# Minibinder design against a Bacteroidota NLP/P60 protein

Target sequence: MPLNVYNQQAVDQIISKRELVLQNAEKYLGLRYRSKVEKAIFDCSGFVKYILAKVDTRVTRSSVTQIHDGKRVKEVKDARPGDIIVFKGRNQHNNRPGHVGLVHHFQNDTLYFIHSSVSKGITIDHLYEPYYKNRFLQIRDVIGTE

Starting minibinder: QSLQDLLDDYISYRLDRMIAFYARRGDEDTADRLQTVSDAYNGDASPEQVGEAVRDYLEALRAKRAARQ

The predicted pose of the binder on its target:
């Protein structure tokens, strides 16, 4: 019996919904904006909705409504993988949501998020970029403890 | 607040109303195409990329009009 087989069964671990969100989202890195996957269109909010649906988490279709899904995460440092991160739209002086992504990880106290960018396709960016920093609105916990 | 900011807000508001209109009619394809326009307009898109989303919407709308005959 190969050692790697019995070790895998003896150390079985439950992959969290949040880890599954990241694994599923990363499959699409590099896809162009508006790529069609099954019946979904990968604009920013469509991508978020599709990935969360794969872990049985339902959210609304648009960025302007996704800011109301789930529960508000009070502080950025408390965000967890799979939370929705919400940004302003074209007018920075208006708090209308215009863009969304999924929290991915922290590195050196900087939040990274995966999203469908019009210019770069499905990509990972970080919150210290001036464009995103100046547009940040809030983070929504739609997965909870599961 | 510049005039451009006010026009940008109006365009975004109009897109939101159009999306809601088609969603209420059960026309999810048109609503999704308009959502793509709204996301592109409000994102980091070039004018050309916004134009592509607009053309996709207009072509789909014209195709539905022709099919009603």
């Amino acid at each position: 019996m190969p050692l790697n087989v019995y070790n895998q069964q003896a150390v079985d671990q439950i992959i969290s919904k949040r880890e599954l969100v990241l694994q599923n989202a990363e499959k699409y890195l590099g896809l162009r904006y508006r790529s069609k996957v099954e019946k979904a269109i990968f604009d920013c909010s469509g991508f978020v909705k599709y990935i969360l649906a794969k872990v049985d988490t339902r959210v609304t279709r648009s960025s302007v409504t996704q800011i109301h899904d789930g529960k508000r995460v009070k502080e950025v440092k408390d965000a967890r993988p799979g939370d929705i991160i919400v940004f302003k739209g074209r007018n920075q002086h208006n708090n209308r949501p215009g863009h969304v992504g999924l929290v991915h990880h922290f590195q050196n106290d900087t939040l990274y998020f995966i999203h469908s960018s019009v210019s770069k396709g499905i990509t990972i960016d970080h919150l210290y970029e001036p464009y995103y920093k100046n547009r940040f609105l809030q983070i929504r916990d739609v997965i909870g403890t599961e | 607040q510049s005039l451009q900011d006010l026009l940008d807000d109006y365009i975004s508001y109009r897109l939101d109303r159009m999306i809601a209109f088609y969603a209420r009619r059960g026309d999810e394809d048109t609503a999704d195409r308009l959502q793509t326009v709204s996301d592109a307009y409000n994102g980091d898109a070039s004018p050309e990329q916004v134009g592509e989303a607009v053309r996709d919407y207009l072509e789909a709308l014209r195709a539905k009009r022709a099919a009603r005959q």

All structures and outcomes here are computational predictions, with no binding measurements behind them.

## 1. Candidate S12Y/Q35N/Q49W

This triple mutant was predicted to bind worse than the starting design. Binder S12 (helix 1) had rested against target R96, Q35 (helix 2) against target R61 and S62, and Q49 (helix 3) had hydrogen-bonded to the target's V118 backbone. The mutant could not be placed reliably, and no single mutation could be blamed.

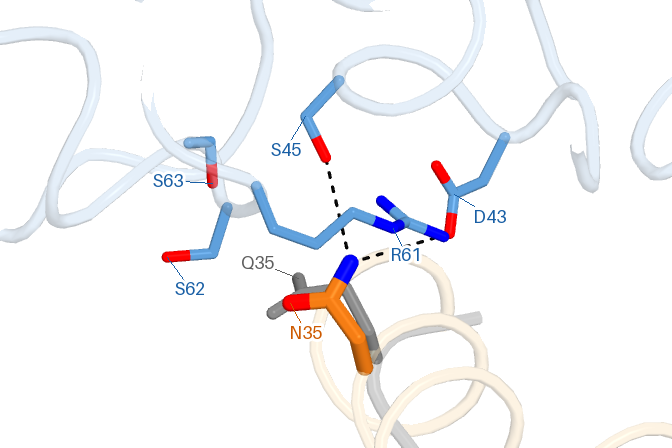
Q35N near target R61 and S62, with the old side chain gray, the new one orange and target residues blue. The close-ups each come from a single predicted structure, whose polar contacts are dashed; the discussion ignores those that don't recur across predictions.

## 2. Candidate A40P

With A40P in helix 2, the modelled interface deteriorated. The alanine's backbone had hydrogen-bonded to target Y33. Proline lacks an amide hydrogen and may have distorted the helix, although the resulting pose was too uncertain to tell.

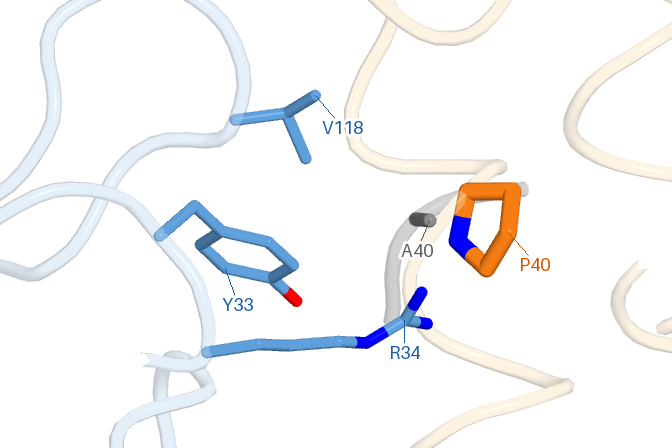
A40P beside target Y33, R34 and V118.

## 3. Candidate Q35E

Q35E was expected to enhance affinity and became the working design. Like glutamine, the glutamate lay against target R61 and S62. A negative charge may have suited the nearby arginine, but no new salt bridge appeared.

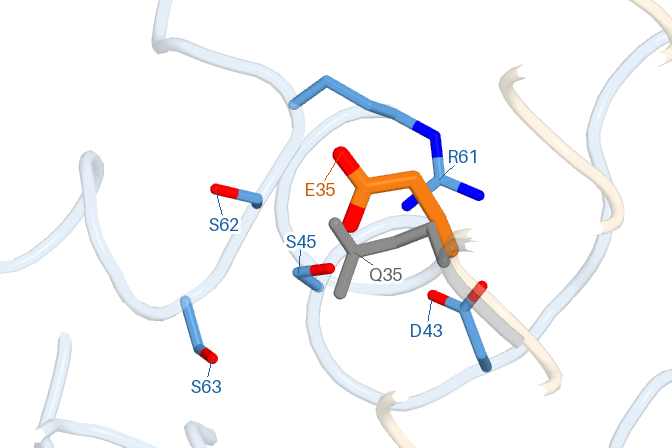
Q35E with target D43, R61 and S62.

## 4. Candidate G43A

G43A, at the end of helix 2, was predicted to boost binding and joined Q35E in the working design. Both residues only grazed the target around V118 and Y131, but neighbouring contacts shifted. Binder D8 gained a salt bridge to target R90, and binder D44 settled against that arginine while losing its hydrogen bond to the target's S119 backbone. Binder N42 left target G89 and now bonded to the R90 backbone through its own backbone. Alanine may have helped by steadying the helix end.

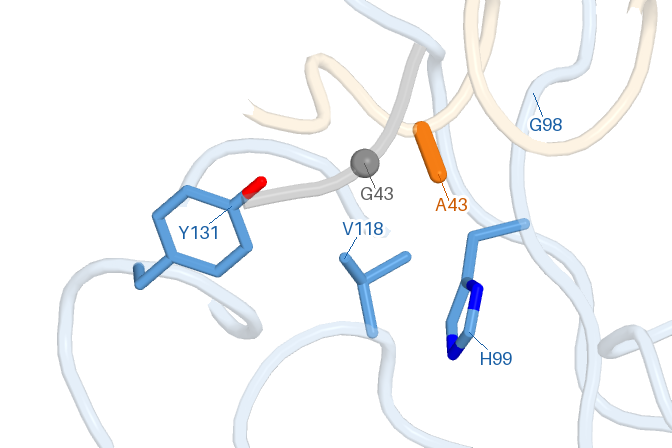
G43A near target G98, V118 and Y131.

## 5. Candidate N42T

The N42T candidate was predicted to bind far worse. Besides its backbone bond to target R90, this helix 2 asparagine had hydrogen-bonded to target R96 and touched G98. No dependable pose emerged; the branched threonine may have been unable to reproduce that arrangement.

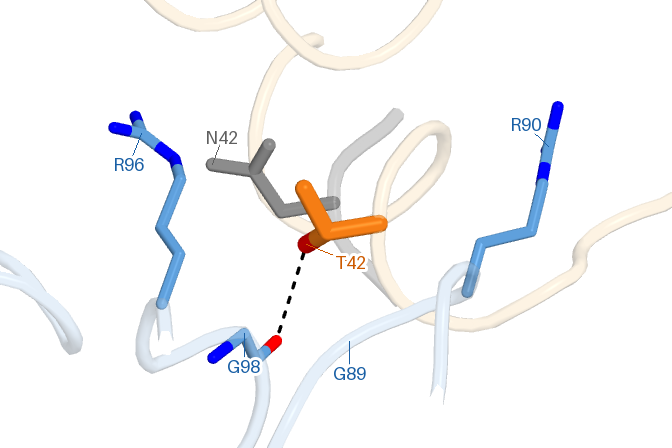
N42T among target G89, R90, R96 and G98.

## 6. Candidate D8S/D39T/D56A

Together, D8S/D39T/D56A were expected to reduce affinity sharply. Binder D8 (helix 1) and D56 (helix 3) had formed salt bridges with target R90 and R34, respectively. Binder D39 (helix 2) had hydrogen-bonded to target Y33 and the C44 backbone. Losing these carboxylates plausibly weakened the attachment, but the pose was uncertain and their effects could not be separated.

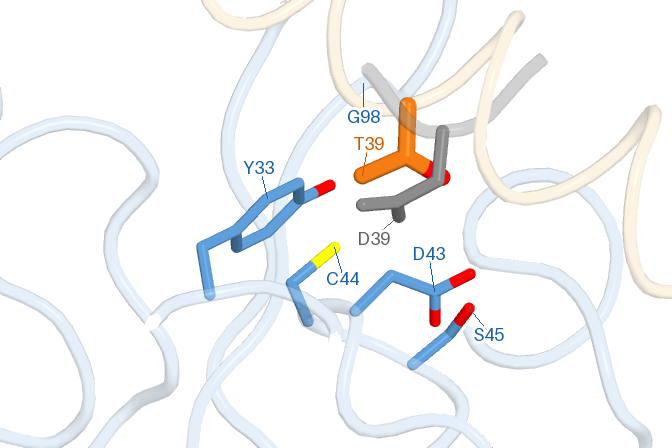
D39T with target Y33, D43 and C44.

## 7. Candidate N42D

N42D left predicted binding essentially unchanged and was not adopted. Aspartate, shaped much like asparagine, kept the contacts with target R90 and G98 and turned the hydrogen bond to R96 into a salt bridge. Binder D44 lost contact with target R90, perhaps offsetting any gain.

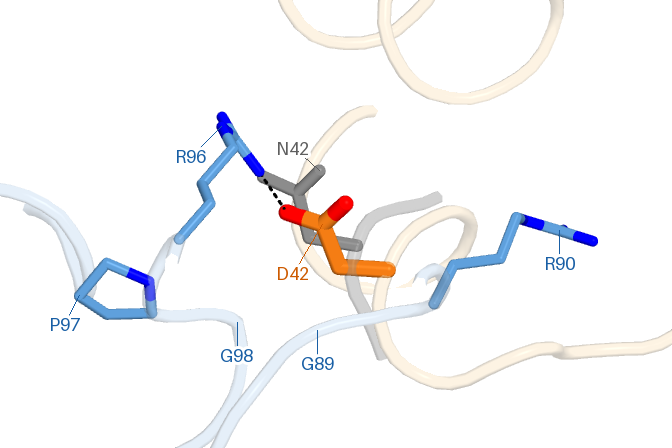
N42D with target R90, R96 and G98.

## 8. Candidate A40Y

The modelled interface deteriorated greatly with A40Y. Alanine had sat against target Y33 and hydrogen-bonded to it through the binder backbone. The tyrosine version had no trustworthy placement, so it was unclear why the larger side chain failed in this background.

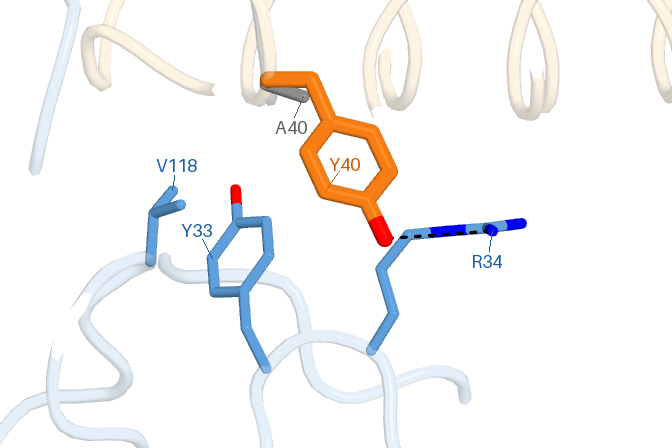
A40Y near target Y33, R34 and V118.

## 9. Candidate T36D/N42D/Q49L

T36D/N42D/Q49L was predicted to diminish binding. In helix 2, T36 had hydrogen-bonded to target D43; aspartate gained a salt bridge to target R34 but brought like charge close to D43. Binder D42 lacked the link to target R96, and L49 only brushed target V118, without glutamine's hydrogen bond. Binder D39 also lost its hydrogen bond to target Y33, and binder A40 its packing there. These costs may have outweighed the new salt bridge.

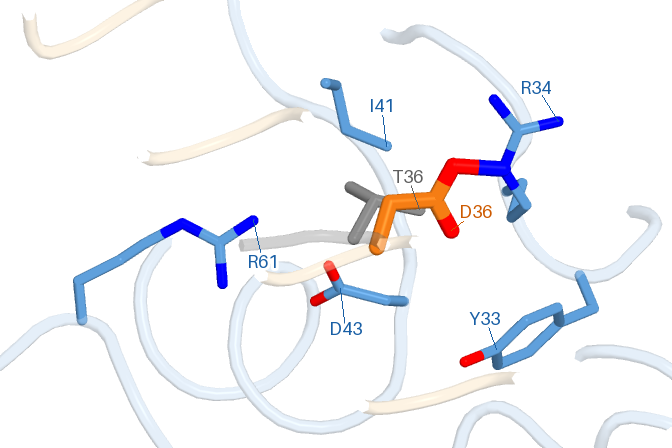
T36D among target R34, I41 and D43.

## 10. Candidate D9H

D9H in helix 1 was expected to reduce affinity substantially. The aspartate had hydrogen-bonded to N94 in a target loop. A bulkier, largely neutral histidine may not have preserved that bond, though the model gave no reliable pose to inspect.

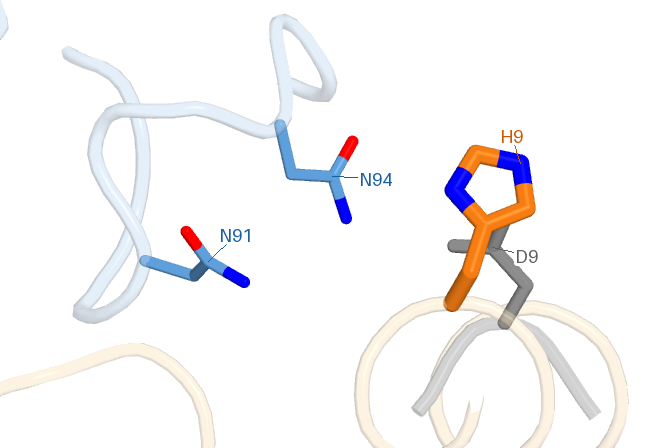
D9H beside target N91 and N94.

## 11. Candidate D32Y

Carrying D32Y in helix 2, the binder was predicted to bind worse. Its salt bridge to target R61 gave way to tyrosine contacts with R61 and V37, and the pose shifted. Binder T36 left target R34 and I41 for S35 and R61. The charge pair had probably helped hold the helix in position.

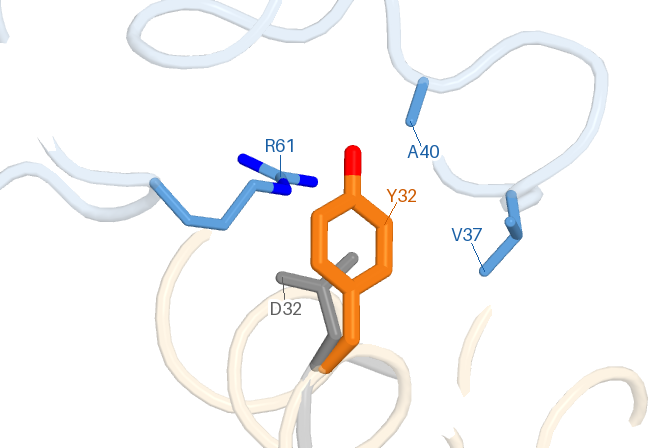
D32Y near target V37 and R61, with the old binder laid onto the new pose.

## 12. Candidate A40Y/N42D/D56R

With A40Y/N42D/D56R, the modelled interface improved greatly, and all three mutations entered the working design. Binder Y40 lay against target Y33 and V118, adding nonpolar contact while giving up alanine's backbone hydrogen bond. Binder D42 formed a salt bridge with target R96, hydrogen-bonded to the R90 backbone and touched G89 and G98. Binder R56 made no lasting target contact, so the former salt bridge to R34 was dispensable here.

Alone, A40Y had been strongly unfavorable and N42D neutral, while D56R was never tested separately. The gain may have depended on the combination and could not be credited to one mutation.

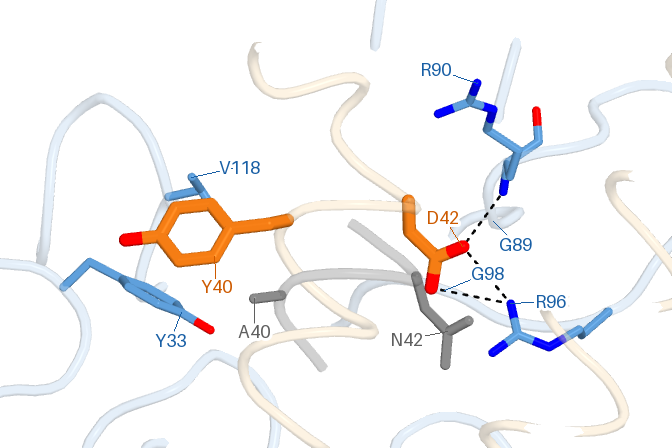
A40Y and N42D with target Y33, R90, R96 and V118.

## 13. Candidate S12N

S12N was predicted to diminish binding markedly. Asparagine rested against target R96 just as serine had, so the contacts did not explain the loss.

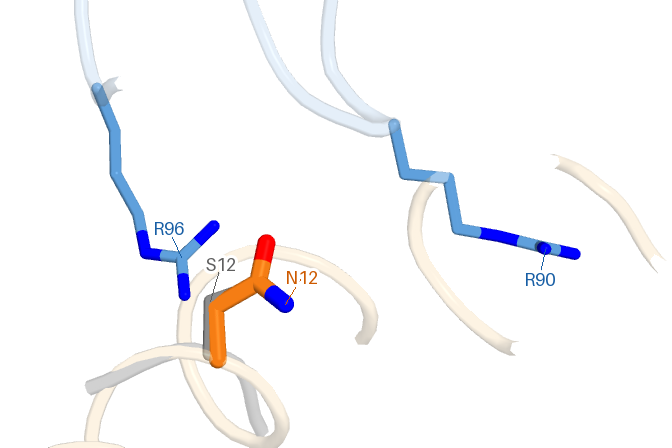
S12N near target R90 and R96.

## 14. Candidate I19L

Swapping I19 for leucine in helix 1 was expected to reduce affinity greatly. Isoleucine had made only marginal contact with target S62, and the mutant's placement was uncertain. The contacts offered little explanation; altered packing within the binder was one possibility.

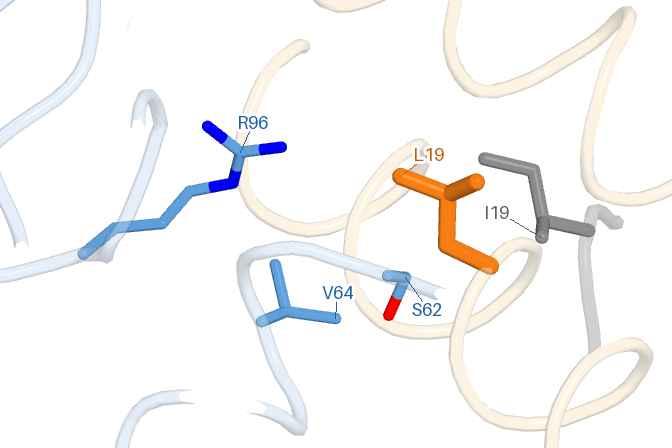
I19L near target S62 and V64.

## 15. Candidate S12Q

The S12Q candidate was predicted to bind much worse, and no convincing pose replaced the one with serine against target R96. Tyrosine (in a triple mutant), asparagine and glutamine had now all fared poorly here, suggesting a preference for a small side chain.

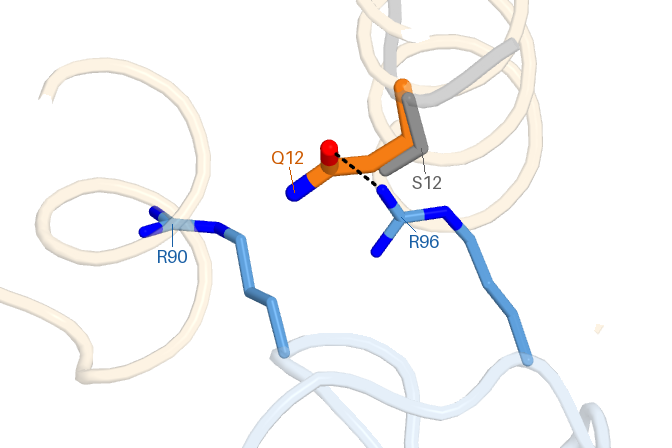
S12Q beside target R90 and R96.

## 16. Candidate D39N

D39N made the modelled interface deteriorate severely. Asparagine removed the like-charge pairing with target D43 and hydrogen-bonded to it instead, but lost the hydrogen bonds to target Y33 and the C44 backbone. Those bonds apparently mattered more than relieving the repulsion.

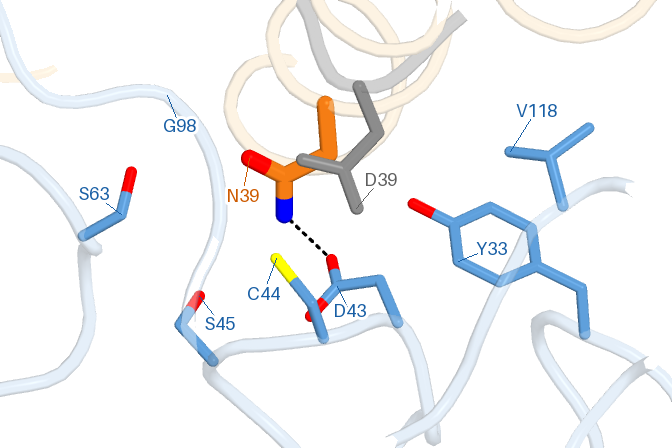
D39N among target Y33, D43 and C44.

## The final design and what the target favors

Candidate 12 was the best overall, carrying Q35E/A40Y/N42D/G43A/D56R. Its interface was modelled with confidence, and it was predicted to bind far better than the start.

Final sequence: QSLQDLLDDYISYRLDRMIAFYARRGDEDTADRLETVSDYYDADASPEQVGEAVRRYLEALRAKRAARQ

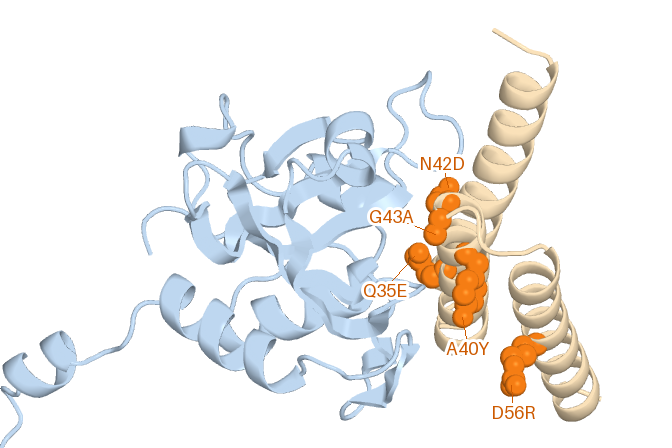
The final complex, with the target pale blue, the binder pale orange and side chains that differ from the start as orange spheres.

The predictions favored acidic side chains on helices 1 and 2 facing the target's arginines: binder D8, with the loop residue D44, at R90; D16 and D42 at R96; and D32 at R61. Not all of these were tested individually. They also favored binder E35 beside target S62, D9 hydrogen-bonding to target N91 and N94, and D39 bonding to target Y33 and the C44 backbone despite the nearby target D43.

Elsewhere on the binder, the models preferred serine at 12, isoleucine at 19 and alanine at 43. Position 42 accepted asparagine or aspartate. Tyrosine at 40, against target Y33 and V118, was favorable only alongside N42D/D56R.

The predictions argued against proline at 40, threonine at 42, larger residues at 12, and replacing the carboxylates at 9, 32 or 39. A new salt bridge did not by itself ensure better predicted binding, and a mutation rejected alone could still belong in a favorable combination.